Side-chain swaps in an antibody Fv directed at TnpV

The target is the bacterial protein TnpV.

Target sequence: MELTYTKVGDYYIPDLALDDDTEYKIGVYGRMREKFLKEHHPGVYNRMVLFGELWKHLAEIDAACHERIDFLISVMAKQEGVTESSKASNQMEWVGRMNNIRNRAEEIVLRELVYT

Starting Fv, numbered sequentially along each chain: VH: EVQLVESGGGLVQPGGSLRLSCAASGFTISSYNMNWVRQAPGKGLEWVGEIKSKLQLGTTHYAESVKGRFTISRDDSKNSLYLQMNSLKTEDTAVYYCARGGIVLRSDLDTGQLLGPWGQGTTVTVSS VL: DIVMTQTPLSLSVTPGQPASISCKSSQSSGDDDIYILVNWVLQKPGQSPQRLIYENFNRSSGVPDRFSGSGSGTDFTLKISRVEAEDVGVYYCMQRYDGYTFGQGTKLEIK

Here is the predicted structure of the unmutated complex.
């Protein structure tokens, strides 16, 4: 298996890729979803394990979270004037504002898709 | 063409029950969060409740004013949404709309926060 | 409980003039300072509600560019740069935090 990487911000995250058609990529949001289901909806969790539906569900949630977060970040950054131009003029402030935007977007998406 | 059609409204006495239906066409109802919203005569919009998409396991959530009395369900084979209303009160008198919630995946345009399209509404009158 | 407060509740505008509608959220900053996303819908006379703006400032498909949304924190605004006769109706702000909460509505009329 050859390791591949996905760039997330300034970081490279290894992909967990398999060679077959049933590959499911489970990232941080999928793992958070699993924990939530185990802790707060154990009956649902156990049925999904029993019927072999868990991995697909977790992968779908994780992918949806990434897509939704990226959208919210781009929209919030545009509205709040956090741009490549503002980065050039004050990089330290830009980093702080982008981190704040990312945290707010993540909080919205976790509430929408993970902790529900 | 995306279309939602509500039915089942009518006149009912306080304490009675009624079941509303919402037939969906032009999209797969289980792929979206689906909502009921009501509007009392001469008043504004009031959210009643929702059923989550299949992605979020079809869980239901209700406004406090109807919790314990109303039940939302979905029949994927009929592409239809339902609202079972029990222990009806005069303050439940309203036009009831079904409304499509947002799409989970951004590639299908709008996000999960949007409400629309809406049906034409069905009128429920609770009166002695 | 979140309350969405709209001002004004009624607005009479000469065609071609701008209009502005305010929406304020009672969202407490108690435990978390959660960023509120506000949506706007329009209910034209005798019609079902229709979507206008989602997530503060994004126009829904088919909405003219004379409509714009703005705001952050707890203060949000819908602006119509030039009001037309077809804009008559009741405008609602709404948010989704735990279910949906609507403002009281702002009735826009043509003077």
């Amino acid at each position: 298996m050859e390791l591949t990487y996905t760039k997330v911000g300034d970081y490279y995250i290894p992909d967990l890729a398999l060679d077959d058609d049933t590959e499911y990529k489970i990232g941080v949001y999928g793992r958070m979803r699993e924990k939530f289901l185990k802790e707060h909806h154990p009956g649902v969790y156990n049925r999904m394990v029993l019927f072999g539906e868990l991995w697909k569900h977790l992968a779908e949630i994780d992918a949806a979270c990434h897509e939704r977060i990226d959208f919210l970040i781009s929209v919030m950054a545009k509205q709040e004037g956090v741009t490549e131009s503002s980065k050039a003029s004050n990089q330290m402030e830009w980093v702080g504002r982008m981190n704040n935007i990312r945290n707010r977007a993540e909080e919205i998406v976790l509430r929408e898709l993970v902790y529900t | 063409e995306v279309q939602l059609v509500e039915s089942g409204g009518g006149l009912v006495q306080p304490g009675g029950s009624l079941r509303l239906s919402c037939a969906a066409s032009g999209f797969t109802i289980s792929s979206y969060n689906m909502n009921w919203v009501r509007q009392a005569p001469g008043k504004g919009l009031e959210w009643v409740g929702e059923i989550k998409s299949k992605l979020q396991l079809g869980t239901t959530h209700y406004a406090e004013s109807v919790k314990g009395r109303f039940t939302i369900s979905r029949d994927d084979s009929k592409n239809s949404l339902y609202l079972q209303m029990n222990s009806l009160k005069t303050e439940d008198t309203a036009v009831y709309y079904c409304a499509r919630g947002g799409i989970v995946l951004r590639s299908d345009l709008d996000t999960g926060q949007l409400l629309g399209p809406w049906g034409q509404g069905t009128t429920v009158t609770v009166s002695s | 409980d979140i309350v969405m407060t709209q001002t004004p509740l009624s607005l009479s505008v000469t065609p071609g003039q701008p209009a502005s509608i305010s929406c304020k959220s009672s969202q407490s900053s108690g435990d978390d300072d959660i960023y509120i996303l506000v949506n706007w819908v329009l209910q034209k006379p005798g019609q079902s509600p229709q979507r206008l703006i989602y997530e503060n400032f994004n126009r829904s498909s088919g909405v003219p560019d004379r409509f714009s949304g703005s705001g952050s924190g707890t203060d949000f605004t819908l602006k119509i740069s030039r009001v037309e006769a077809e804009d008559v109706g009741v405008y609602y702000c709404m948010q989704r935090y735990d279910g949906y909460t609507f403002g009281q509505g702002t009735k826009l009329e043509i003077k």

All structures and changes in binding described here are computed predictions, and none is a measurement.

The first variant, VH Q56H, makes no clear difference to predicted complex formation. In CDR-H2, VH Gln56 hydrogen-bonds to the backbone of target Glu112 and rests against Leu113. Histidine bonds to the backbone of target Leu113 instead and also reaches Ile61 and Thr116, while VH Leu57 loses contact with target His57. These changes may offset one another, and the starting design remains the reference.

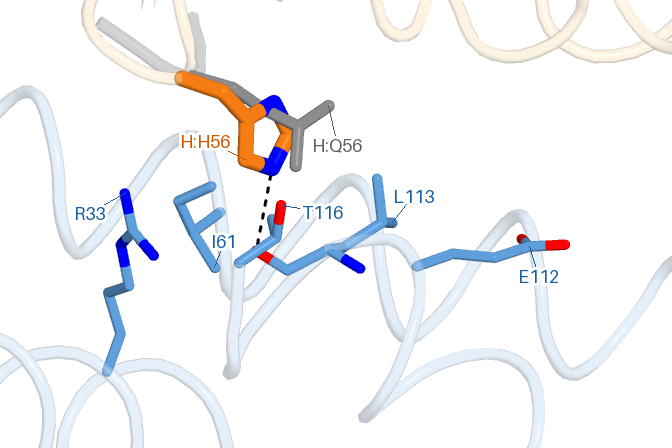
VH Q56H is shown with the old side chain in gray, the new one in orange, and target residues including Ile61, Glu112, Leu113 and Thr116 in blue. Dashes in these pictures mark polar contacts in a single prediction; the description keeps to bonds found in a majority of the models.

VL F57S/R96H likely favors complex formation, and this variant becomes the reference. In CDR-L2, VL Phe57 lies against target Val75 and Gln79, whereas the smaller serine gives up Val75 and hydrogen-bonds to Gln79. In CDR-L3, VL Arg96 has no stable target contact, and histidine only grazes target Arg111. A hydroxyl is a natural partner for glutamine, but the gain cannot be assigned to either swap alone.

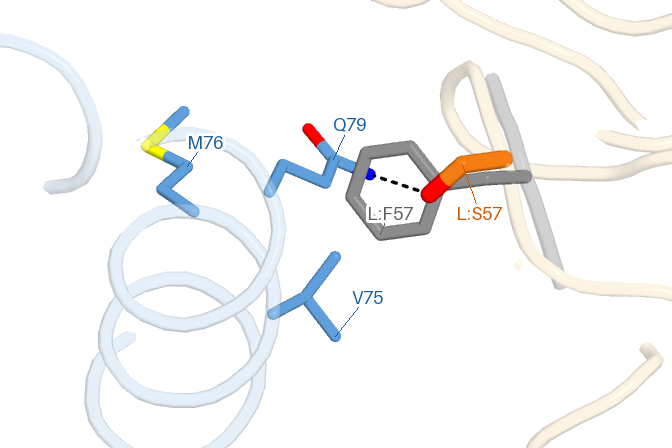
VL F57S is shown beside target Val75, Met76 and Gln79.

The model indicates that VH G112M/VL L37F weakens the interface. VH Gly112 in CDR-H3 scarcely reaches target Arg68, and methionine settles against target Glu112. VL Leu37 in CDR-L1 spans target Leu72 and Ile108, but phenylalanine keeps only Leu72. The binder shifts, bringing VH Val104 onto target Leu113 and taking VH Leu109 and VL Tyr54 off target Phe71. Added bulk at either site may disturb the fit, and neither swap is kept.

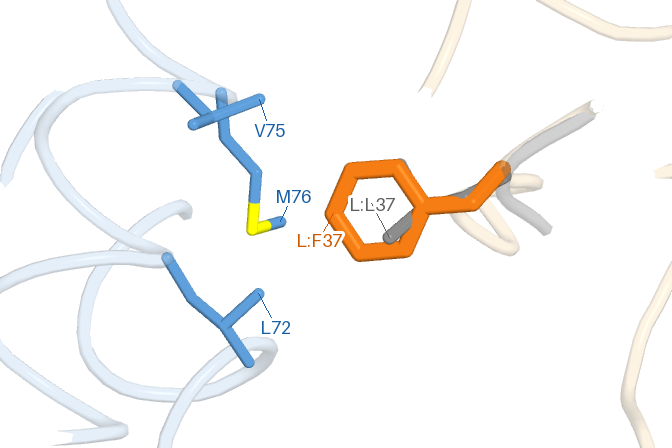
VL L37F is shown near target Leu72, Val75 and Met76, with the previous binder superimposed on the new pose.

With VH Q56L, the Fv is predicted to bind far more tightly, and the swap joins the reference. Before the swap, VH Gln56 hydrogen-bonds to the backbone of target Glu112 and Leu113 and lies against Leu113 and Thr116. Leucine retains this packing without the bonds. Since histidine, which also bonds there, brings no gain, the site seems to prefer a nonpolar side chain, perhaps because polar groups pay more to shed water than their bonds return.

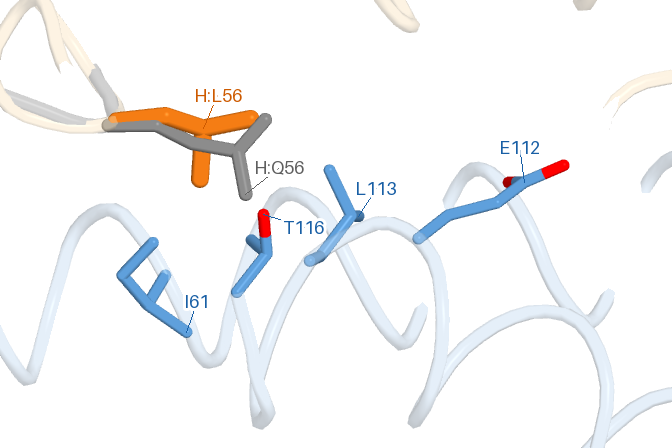
VH Q56L is shown among target Ile61, Glu112, Leu113 and Thr116.

The VH V104D/VL L37N variant is classed as neutral for predicted affinity and is not carried forward. In CDR-H3, VH Val104 packs against target Arg68, whereas aspartate makes a backbone hydrogen bond to it. VL Asn37 loses the leucine's contacts with target Leu72 and Ile108 and only brushes Arg111. As the binder moves, VH Lys52 bonds to target Thr116, and VH Leu105 gains contact with target Glu67 and a backbone bond to Arg68. Meanwhile, VH Gln113 loses its bond to target Glu112, and VL Tyr35 leaves target Arg104 and Ile108. The gains and losses appear to balance.

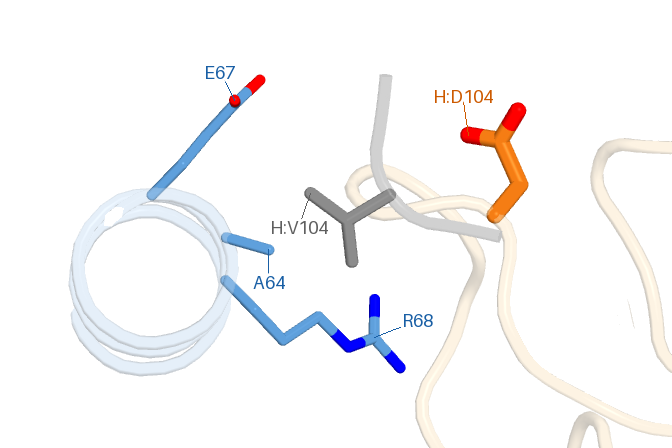
VH V104D is shown with target Ala64, Glu67 and Arg68.

Computed binding strength for the VL Y35K variant is lower than for the reference. In CDR-L1, VL Tyr35 lies across target Arg104, Glu107 and Ile108 and makes a backbone hydrogen bond to Arg111. Lysine keeps that bond and forms a salt bridge with target Glu107, but loses Arg104 and Ile108. The charge pair apparently does not compensate for the narrower contact.

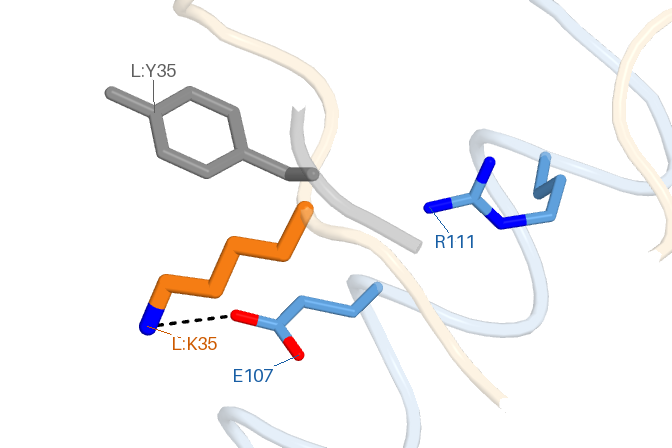
VL Y35K is shown with target Glu107 and Arg111, with the previous binder superimposed on the new pose.

For VH L55I/VL Y35L, the predicted consequence is a loss in complex formation. VH Leu55 in CDR-H2 touches target Glu60 and Ile61, while isoleucine, which branches nearer the backbone, reaches only Glu60. VL Leu35 keeps target Arg104 and Ile108 and adds Met76, but lacks the tyrosine's contact with Glu107 and backbone bond to Arg111. Either swap could contribute to the decline.

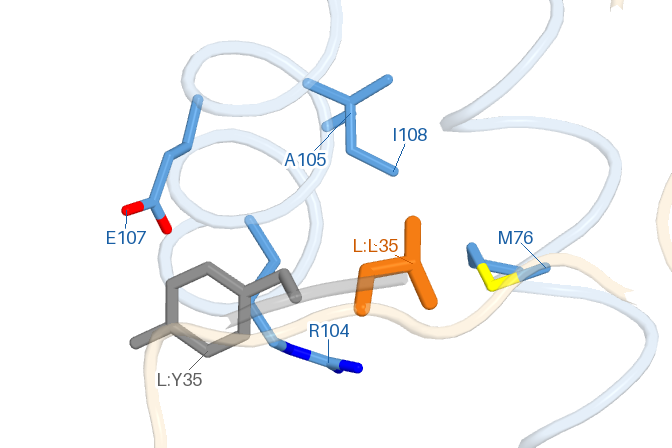
VL Y35L is shown against target Met76, Arg104, Glu107 and Ile108.

VH L57D/VL Y97F likely disfavors complex formation. VH Leu57 in CDR-H2 sits against target Met48 and His57, and aspartate exchanges these for contact with Val44 and a salt bridge to Arg47. In CDR-L3, VL Phe97 meets target Arg111 just as tyrosine does. Placing a charge in a partly nonpolar patch is a plausible cost, although the swaps are not tested separately.

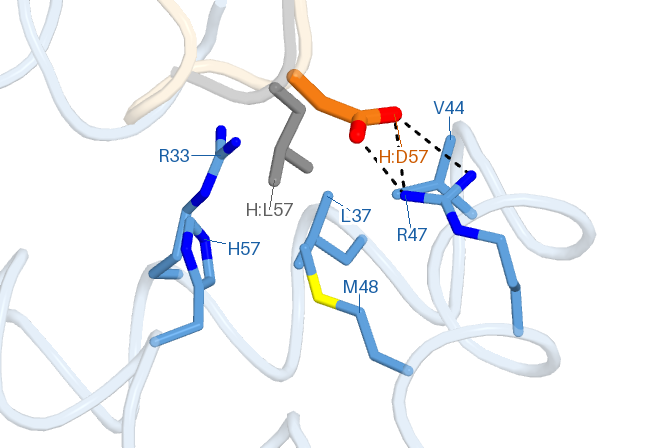
VH L57D is shown with nearby target residues, including Val44, Arg47, Met48 and His57.

According to the model, VL Y54F leaves the strength of the interface essentially intact. The framework residue VL Tyr54 makes only marginal contact with target Phe71, and phenylalanine rests against it more fully. The closer aromatic contact brings no evident benefit, so the reference keeps tyrosine.

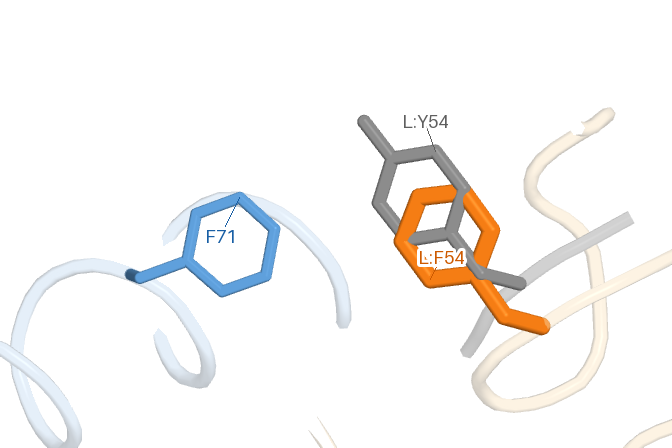
VL Y54F is shown next to target Phe71.

With VH V104W/Q113V, the Fv is expected to bind less tightly. VH Trp104 keeps the valine's contact with target Arg68 and extends to Glu112 and Leu113. Also in CDR-H3, VH Gln113 hydrogen-bonds to target Glu112, whereas valine cannot make that side-chain bond and only skims Arg68 and Glu112. The lost bond, the bulk of tryptophan, or both may be responsible.

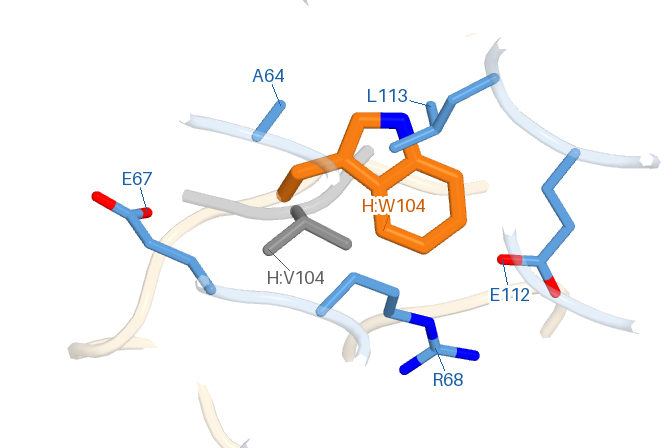
VH V104W is shown with target Ala64, Glu67, Arg68, Glu112 and Leu113.

The prediction classes VL E55F as affinity-reducing. VL Glu55 in CDR-L2 forms a salt bridge with target Arg68. Phenylalanine replaces this with packing against target Phe71, Leu72 and Val75, and the backbone bond to Gln79 persists. VL Tyr35 gains target Met76 but loses Glu107 and its bond to Arg111, and VL Leu37 loses target Leu72. The added nonpolar contact seems to be worth less than the salt bridge and the original CDR-L1 contacts.

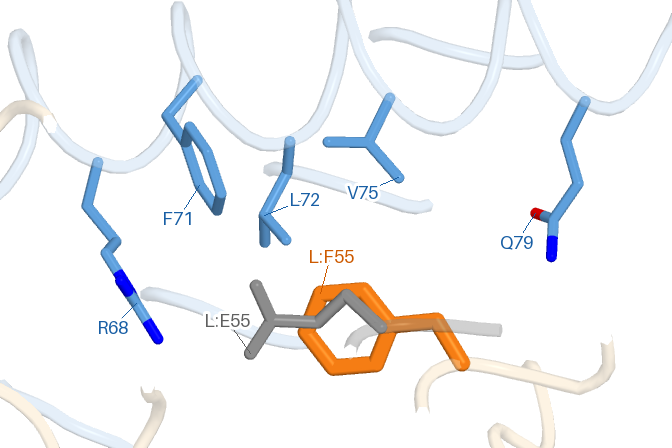
VL E55F is shown among target Arg68, Phe71, Leu72, Val75 and Gln79.

Modelled binding strength for the VH R106Y variant falls below that of the reference. VH Arg106 in CDR-H3 lies along target Glu67 and makes a backbone hydrogen bond to it, while tyrosine finds no lasting contact with the target. A flexible, positive side chain probably suits this acidic neighbor and may help position the backbone.

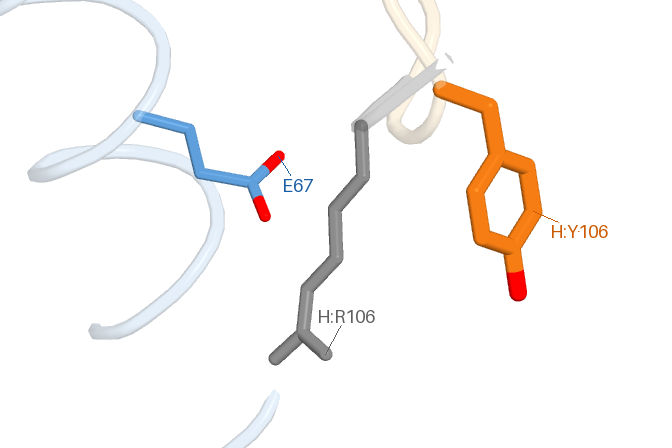
VH R106Y is shown near target Glu67.

VL Y35L on its own gives a predicted loss in complex formation. Leucine again contacts target Met76, Arg104 and Ile108, without the tyrosine's contact with Glu107 or backbone bond to Arg111. VH Ile103 gains contact with target Glu112, and VL Leu37 parts from target Leu72. This swap is therefore unfavorable by itself, which leaves the effect of VH L55I in the earlier pair unresolved.

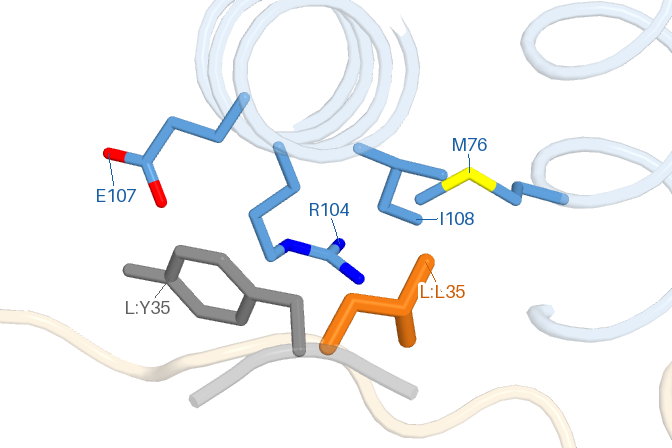
The single swap VL Y35L is shown with target Met76, Arg104, Glu107 and Ile108.

VL Y35F/Y97L likely works against complex formation. Like leucine, VL Phe35 touches target Met76, Arg104 and Ile108 and loses Glu107 and the bond to Arg111. VL Leu97 preserves the contact with target Arg111. The hydroxyl of VL Tyr35 may help orient that residue, but removing the ring at VL position 97 could also matter.

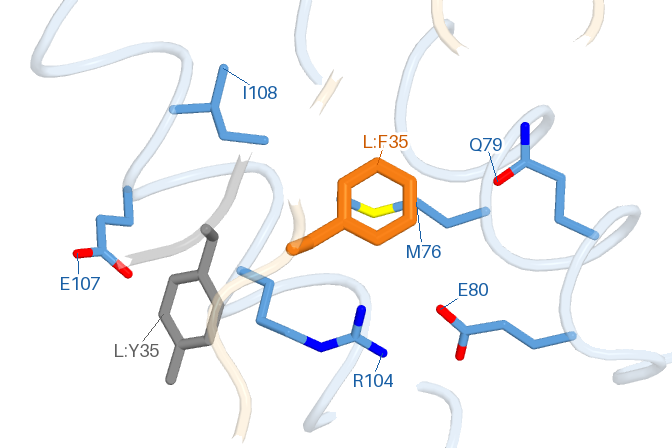
VL Y35F is shown with surrounding target residues, including Met76, Arg104, Glu107 and Ile108.

In the model, VL S57V weakens the interface. Valine still touches target Gln79 but lacks the serine's hydrogen bond, and VL Leu37 loses contact with target Leu72. This supports a role for the serine hydroxyl, without establishing whether VL R96H also contributes to the earlier gain.

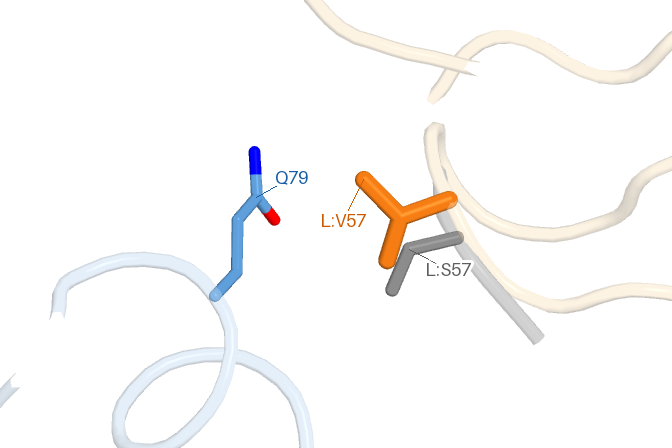
VL S57V is shown beside target Gln79.

With VL Y35E, the Fv is predicted to bind about as tightly as the reference, which stays unchanged. Glutamate retains the tyrosine's contacts with target Arg104, Glu107 and Ile108 and the backbone bond to Arg111. It adds a salt bridge to target Arg104 and a backbone bond to Glu107. Taken with the other swaps here, this suggests that preserving the whole set of contacts matters more than having an aromatic ring.

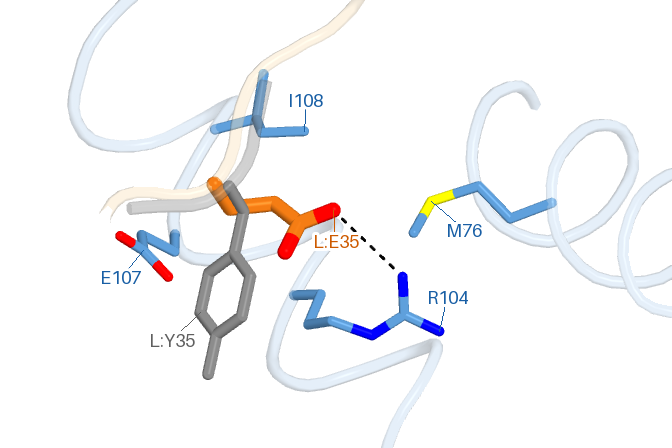
VL Y35E is shown with target Met76, Arg104, Glu107 and Ile108.

The best design overall carries VH Q56L and VL F57S/R96H. Its predicted binding is far better than that of the starting Fv, and its interface is modelled with moderate confidence.

Final Fv: VH: EVQLVESGGGLVQPGGSLRLSCAASGFTISSYNMNWVRQAPGKGLEWVGEIKSKLLLGTTHYAESVKGRFTISRDDSKNSLYLQMNSLKTEDTAVYYCARGGIVLRSDLDTGQLLGPWGQGTTVTVSS VL: DIVMTQTPLSLSVTPGQPASISCKSSQSSGDDDIYILVNWVLQKPGQSPQRLIYENSNRSSGVPDRFSGSGSGTDFTLKISRVEAEDVGVYYCMQHYDGYTFGQGTKLEIK

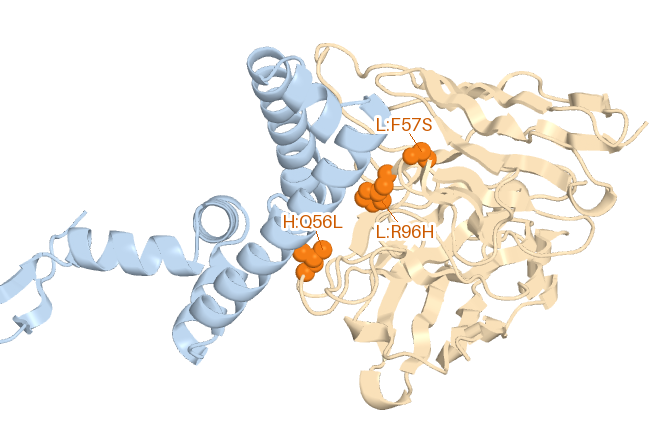
The whole final complex is shown with TnpV in pale blue, the Fv in pale orange, and the side chains that differ from the start as orange spheres.

Against TnpV, the predictions favor a nonpolar stretch in CDR-H2. VH Leu56, against target Leu113 and Thr116, gives the clearest gain, and it is flanked by VH Leu55 on target Glu60 and Ile61 and VH Leu57 on target Met48 and His57. Elsewhere they favor matched polar partners: positive VH Arg106 at target Glu67, negative VL Glu55 at target Arg68, and small, hydrogen-bonding VL Ser57 at target Gln79. VL position 35 does best with tyrosine or glutamate, which cover target Arg104, Glu107 and Ile108 while keeping the backbone bond to Arg111. VH Val104, VH Gln113, VL Leu37 and VL Tyr97 also line the interface, but they, like VH Leu55 and Leu57, are varied only in pairs, so their requirements are less certain.

The predictions disfavor replacing the matched polar residues with aromatic or nonpolar ones, placing lysine or leucine at VL position 35, and returning a polar side chain such as glutamine to VH position 56. In these variants, a larger side chain or a new salt bridge brings no predicted gain when it displaces existing contacts.